Substitutions in a nanobody directed at a KilA-N domain-containing protein

The starting design was a nanobody of 119 residues, modelled against a KilA-N domain-containing protein from Betaproteobacteria. Nothing here was measured: structures and outcomes alike are computed predictions.

Target: MWARTALVTRTYPATGQALTFRADGWFNMTAAAQAFGRRLDNFWILPTTAEYLGALRESLKISELSTTKRGHHGGTWAHPKLAVFFARWLDVKFSVWCDMVIEELVRGATPSSDAFKGPSALGHSQPGFAAKH

Starting design: QVQLQESGGGLVQAGGSLRLSCAASGSIDDIIAMGWYRQAPGKLRELVAAIFSDGRIKYADSVKGRFTISRDNAKNTVYLQMNSLKAEDTAVYYCNAILITRSSINTYWGQGTQVTVSS

Predicted structure:
């Protein structure tokens, strides 16, 4: 799983800090918390975090909203939808920036080209390609 | 799959003491934090005390110096010693555990135990 997903680094303009995403939009929460001088475990103890996780699992019908990994680029990584909520806990403006980056990355994983003049209506059988229209 | 067993609540006179305990059992990969939250009638649930896997402790300002959280790592159990209790400490106290289960972070709550401080 990891081996096929490239890492993407983006610089947050307001602070100049480099933040790491997976190309599928997952976000390294541990690295981000450290960059902001915050401890990630303080995020997990908030009652609002528990409430949000429950609502998100219900809405997405998935159980894995985070995953832990050891070694290089290790730590806790968040599903794109959790990542934005987490980023808001760090800083509101940062969360807006993260949302924009994640949206770009997720959209880039489904081909969309200016060379295609019509709406993005193509069936996307190769890797589950989705039409935009 | 994970269970939290709470005990220790009850009725106590102002200035008195109570000790709460909470044991986590089941299929647990790791513990991020355990602790207590409380909810009084008409109020939102608030953090009282938490102890993290690395031993750091966090208290609500309203309980600092009066409450002490501690842990028995061998039993996955945390204790809350509540001294110098006040009427404003009256609430339902919920054990909370933030655990890694199946490589994911999950939050678990106890059923709650009533603490009532009478004057």
């Amino acid at each position: 799983m990891w081996a096929r997903t490239a890492l993407v680094t983006r610089t947050y303009p307001a602070t100049g800090q480099a933040l790491t995403f997976r190309a599928d939009g997952w976000f390294n929460m541990t690295a981000a918390a450290q960059a902001f001088g915050r401890r990630l475990d303080n995020f997990w103890i908030l009652p609002t975090t528990a409430e949000y996780l429950g609502a998100l699992r219900e809405s997405l019908k998935i159980s894995e909203l985070s995953t832990t990994k050891r070694g290089h680029h290790g730590g806790t990584w968040a599903h794109p939808k959790l990542a934005v909520f987490f980023a808001r806990w760090l800083d509101v403006k940062f969360s807006v920036w993260c949302d924009m980056v994640i949206e770009e990355l997720v959209r880039g994983a489904t081909p969309s080209s200016d060379a295609f003049k019509g709406p993005s209506a193509l069936g996307h059988s190769q890797p589950g390609f989705a039409a935009k229209h | 799959q994970v269970q939290l067993q709470e005990s220790g609540g009850g009725l106590v006179q102002a200035g008195g003491s109570l000790r709460l305990s909470c044991a986590a059992s089941g299929s647990i990969d790791d513990i991020i934090a355990m602790g207590w939250y409380r909810q009084a009638p008409g109020k939102l649930r608030e953090l009282v005390a938490a102890i993290f896997s690395d031993g750091r402790i966090k208290y609500a300002d309203s309980v600092k110096g009066r409450f002490t959280i501690s842990r028995d790592n061998a039993k996955n159990t945390v204790y809350l010693q509540m001294n110098s209790l006040k009427a404003e400490d009256t609430a339902v106290y919920y054990c909370n555990a933030i655990l890694i289960t199946r490589s994911s972070i999950n939050t678990y709550w106890g059923q709650g135990t009533q603490v009532t401080v009478s004057s």

Residues are numbered sequentially along each chain, without an antibody numbering scheme. The nanobody's I32 (CDR1), F52 (CDR2) and I98 (CDR3) lay against a helical patch formed by target D41, W44 and I45. Framework Y37 hydrogen-bonded to the backbone of target I45 and rested on P47. In CDR2, D54 formed a salt bridge with target R39 and R56 with target D41, each also lying near a like charge. In CDR3, S103 paired backbone to backbone with target T68, I105 contacted target W44 and T76, N106 hydrogen-bonded to target R57, and T107 lay on target A50. Each variant was built on the best design so far, called the template, and compared with it.

Incorporating D54->E/R56->M was predicted to reduce affinity sharply, and the variant could not be placed reliably on the target. Glutamate kept the charge that faced target R39 but lengthened its reach, while methionine removed the charge that paired with target D41. These closely spaced CDR2 charges may need a precise arrangement, though either substitution could have been responsible.

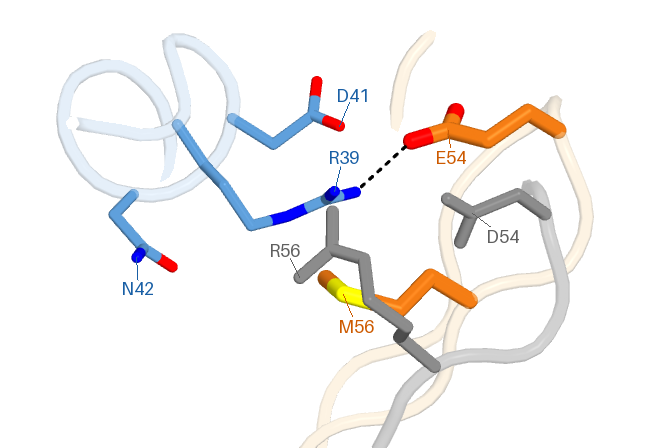
D54->E and R56->M near target R39, D41 and N42, with old side chains in gray, new ones in orange and target residues in blue. In every panel, a dashed line is a polar contact in that particular model; a bond that most other predictions lack is treated as absent in the text.

After D54->P/T107->A, the modelled binder held the target far more loosely than the template did, with no dependable pose. Proline could not replace the salt bridge to target R39 and would constrain the CDR2 backbone. In CDR3, alanine offered less surface to target A50 than threonine had.

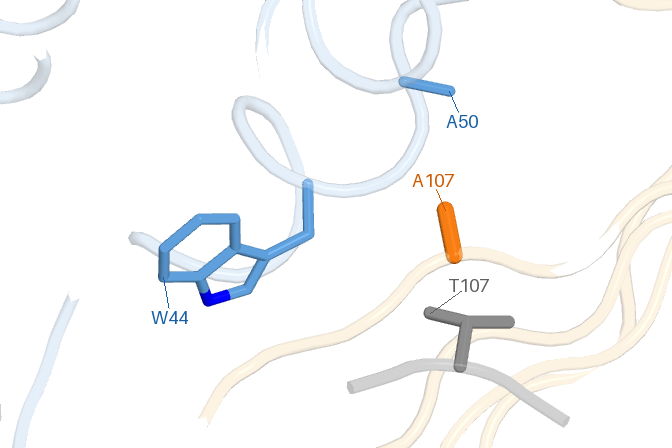
T107->A beside target W44 and A50.

For D54->Y/R102->M, predicted binding was much lower, and the binder's position was again uncertain. R102 in CDR3 had only grazed target E64, so the larger loss was plausibly the charge facing target R39. Every replacement of D54 had now fared badly, although always alongside another substitution.

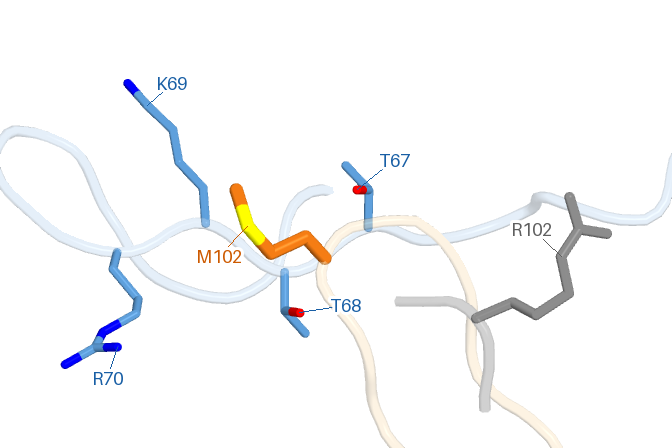
R102->M near target T67, T68, K69 and R70, with the variant laid onto the template's pose.

The F52->I/I100->V variant's predicted engagement with the target faded greatly, leaving no reliable arrangement to inspect. I100 in CDR3 had been at the fringe of target T68, whereas the F52 ring had covered target D41 and I45. Isoleucine is also hydrophobic, but its branched shape probably could not stand in for a broad, flat ring.

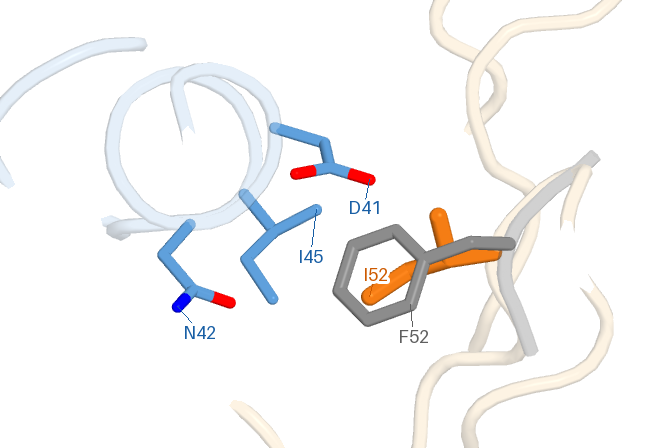
F52->I beside target D41, N42 and I45.

Incorporating I32->V/F52->Y lowered the predicted affinity. Tyrosine stayed on target D41 and I45 and added a hydrogen bond to N42, but the shorter V32 lost steady contact with target W44. The pose shifted, bringing binder L47, A50 and K58 onto target I45 while breaking the D54 salt bridge and the backbone bonds from S103 and I105 to target T68 and S66. The new contacts apparently did not make up for those lost.

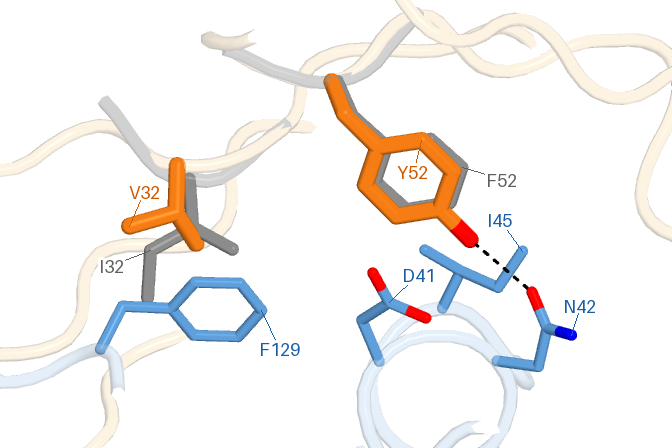
I32->V and F52->Y with target D41, N42, I45 and F129, the old binder laid onto the new pose.

After F52->S/R102->K, the binder's computed hold was far looser than the template's, and no convincing pose emerged. Lysine preserved the positive charge at a peripheral position. Serine, however, removed the ring that had covered target D41 and I45, making it the likelier cause.

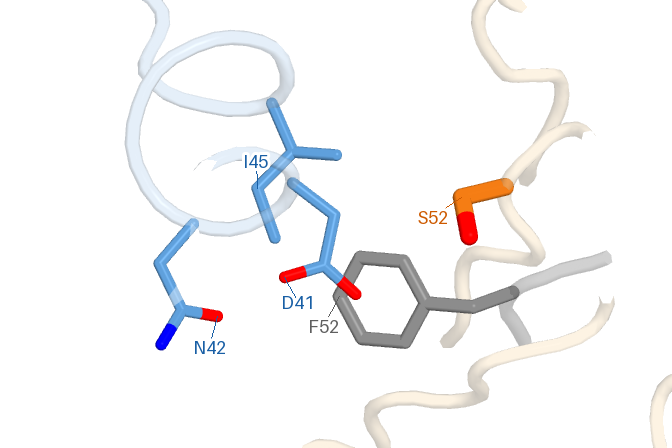
F52->S beside target D41, N42 and I45.

For F52->K/I105->E, modelled binding was much lower, with no trustworthy placement. Both substitutions put charges where nonpolar side chains had been, one by target I45 and the other by target W44 and T76. Lysine might in principle pair with target D41, but burying charged groups against largely nonpolar surfaces is usually costly.

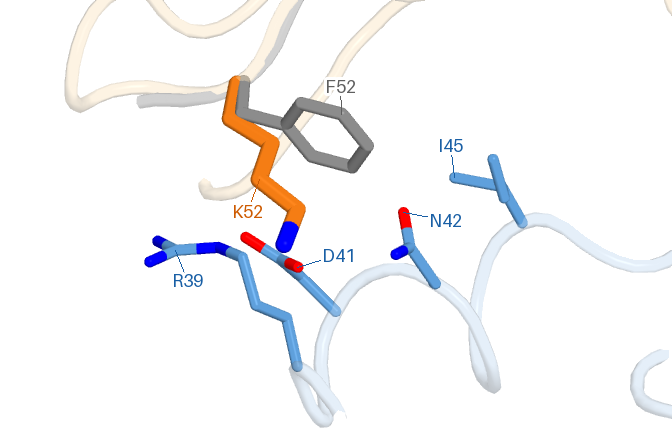
F52->K near target R39, D41, N42 and I45, with the variant laid onto the template's pose.

The I100->T/N106->Q variant's predicted engagement intensified, and it became the template. T100 brushed target T68 much as isoleucine had. Q106 gave up the hydrogen bond to target R57 and only lightly touched R57 and S63. These contacts did not explain the gain, but they suggested that the hydrogen bond was dispensable.

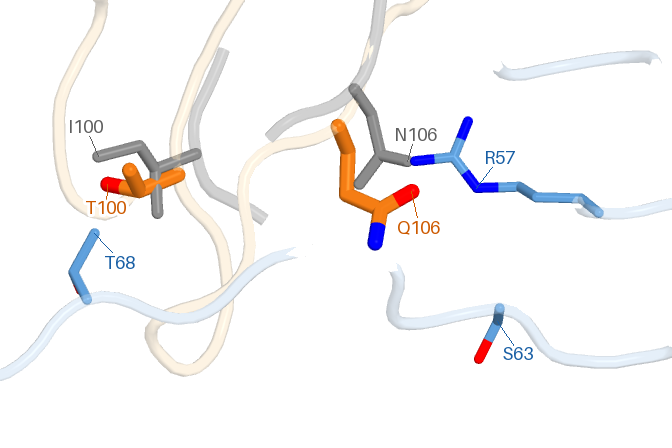
I100->T and N106->Q near target R57, S63 and T68.

Incorporating F52->T/K58->R cut the predicted affinity severely and left the pose unresolved. In CDR2, K58 had only skimmed target N42 and I45, and arginine retained its charge. Threonine, like the other nonaromatic replacements of F52, probably could not cover target D41 and I45 as the ring had.

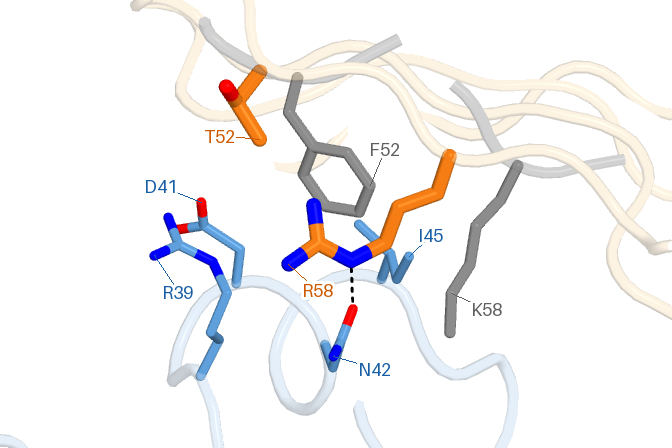
F52->T and K58->R near target R39, D41, N42 and I45.

After D29->S/I105->V, the modelled binder held the target more tightly than the template did, and both substitutions were carried forward. Position 29 in CDR1 made no lasting contact before or after. Valine gave up isoleucine's contacts with target T68 and T76 but stayed on W44, kept its backbone bond to R57 and regained the starting design's bond to S66. Binder S103 lost a backbone bond to target T67. A smaller nonpolar side chain may have let CDR3 settle against the strand, though the removal of charge at position 29 could also have contributed.

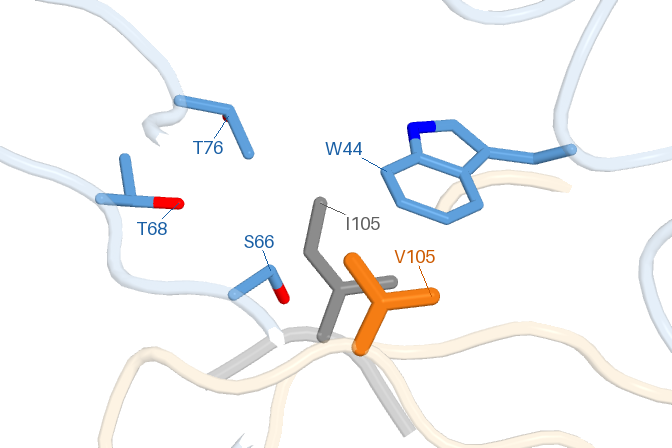
I105->V among target W44, S66, T68 and T76.

For K58->Y/Q106->N, predicted binding was far lower. Y58 made no steady contact, and the restored asparagine merely brushed target R57 without recovering its hydrogen bond. Binder L47 replaced binder A50 on target I45. More tellingly, S103 and S104 lost their hydrogen bonds to the backbone of target T68 and S66, so a loosening of CDR3 from the strand may explain the drop. The result was consistent with a preference for Q106, without isolating it.

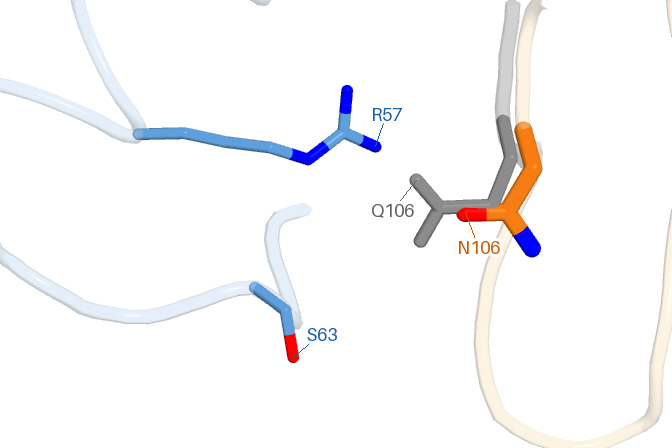
Q106->N near target R57 and S63.

The R56->W/Q106->W variant's computed engagement faded. W56 still lay against target R39 but could not form the salt bridge with D41, while W106 settled on target R57 and S63. Other contacts appeared, with binder F52 on target R39, K58 on target I45 and a backbone bond from R102 to target T67. However, the bonds from S103 and S104 to the strand were again lost. Added packing seemed a poor exchange for these specific polar interactions.

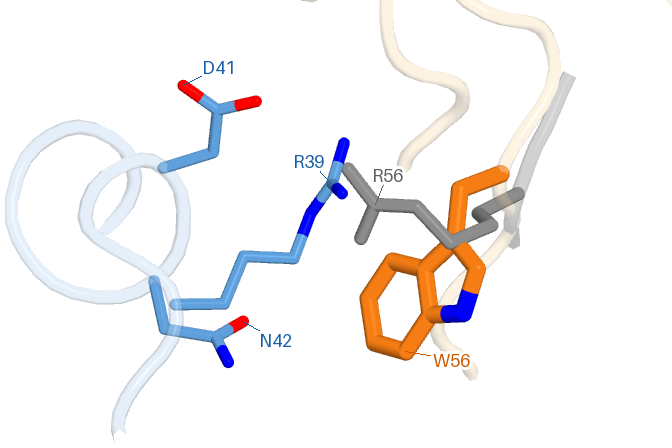
R56->W beside target R39, D41 and N42.

Incorporating S104->T/V105->A was predicted to weaken affinity greatly. T104 kept the hydrogen bond to the backbone of target S66 but no longer rested on E64. A105 still touched target W44 and bonded to R57, but lost its backbone bond to S66, and binder A50 left target I45. Alanine may have been too small to seat the loop, or the added branch at position 104 may have disturbed it.

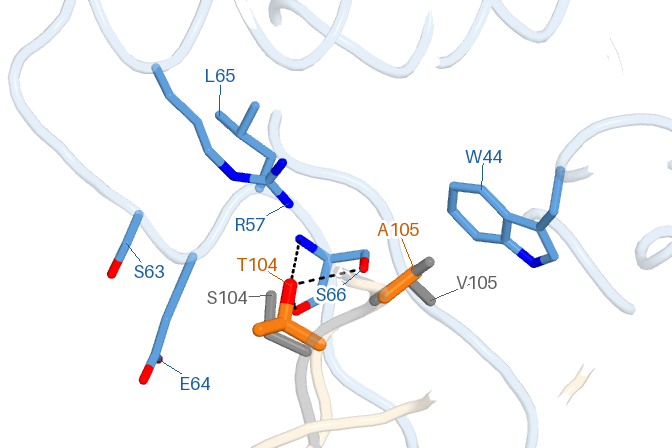
S104->T and V105->A among target W44, R57, S63, E64, L65 and S66.

After S53->G/T107->I, the binder's predicted hold was tighter than the template's, and this variant took its place. Neither serine nor glycine at position 53 in CDR2 made steady contact. T107 had by now only grazed target A50 and L53, whereas isoleucine fitted against both, and framework W109 also came onto target A50. Binder A50 lost its contact with target I45. Fuller nonpolar coverage of the target helix was a plausible explanation, although glycine could have helped by changing CDR2 flexibility.

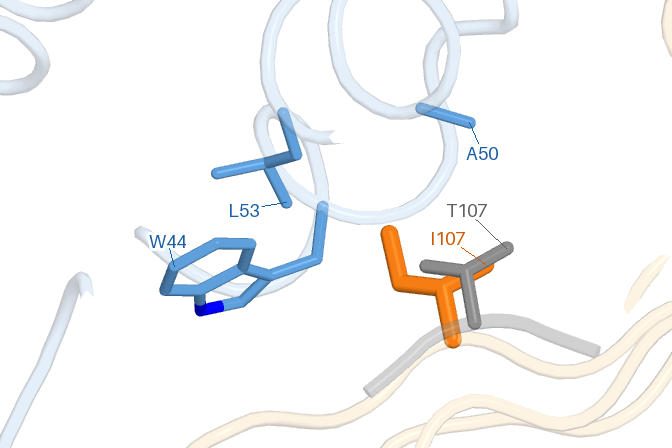
T107->I beside target W44, A50 and L53.

For I32->N/I98->V, modelled binding was lower. I32 had lain on target D41 and W44, but the polar asparagine kept no steady contact. V98 remained on target W44 and no longer reached I45. Both substitutions thinned the nonpolar cover over this patch, which probably accounted for the loss.

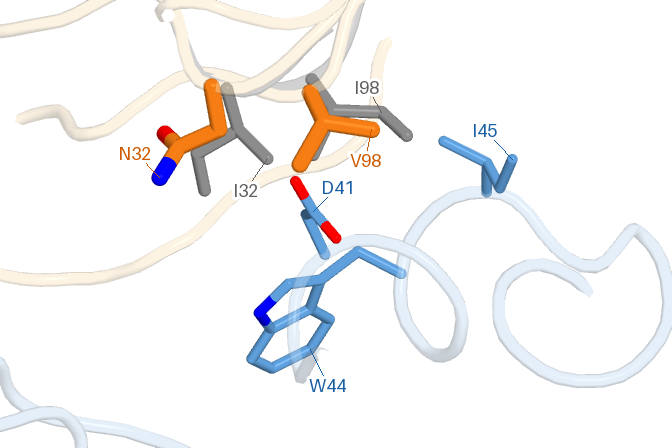
I32->N and I98->V near target D41, W44 and I45.

The best design overall carried D29->S/S53->G/I100->T/I105->V/N106->Q/T107->I. Its predicted binding was far better than that of the starting design, and its interface was modelled with confidence.

Final design: QVQLQESGGGLVQAGGSLRLSCAASGSISDIIAMGWYRQAPGKLRELVAAIFGDGRIKYADSVKGRFTISRDNAKNTVYLQMNSLKAEDTAVYYCNAILTTRSSVQIYWGQGTQVTVSS

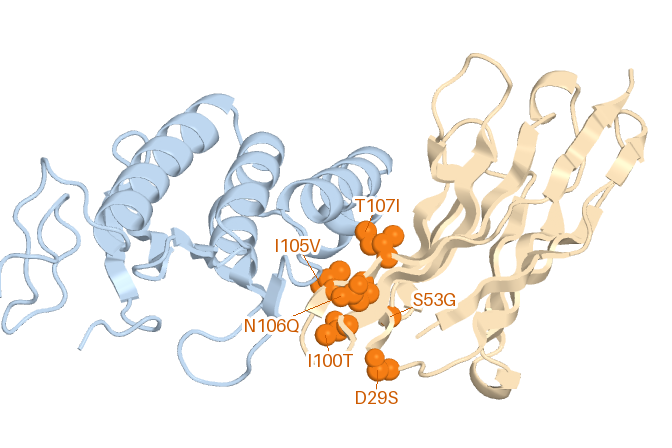
The final complex, with the target in pale blue, the binder in pale orange and side chains that differ from the start as orange spheres.

Since substitutions always came in pairs, the preferences at single positions remain inferences. The predictions favored nonpolar coverage of target W44 and I45, supplied by isoleucines at binder positions 32 and 98, an aromatic ring at 52 (phenylalanine in the best design) and a medium-sized side chain such as valine at 105. Y37 added packing and a hydrogen bond to the target backbone, while I107 and W109 extended the nonpolar contact along the helix around target A50 and L53. On the polar side, the predictions favored D54 and R56 opposite target R39 and D41, glutamine at 106, and a CDR3 whose S103, S104 and V105 hydrogen-bonded to target S66 and T68. They argued against removing the ring at 52, shortening 32 or 98, placing alanine or a charge at 105, disturbing the CDR2 salt bridges, or gaining packing at the cost of the bonds to the strand.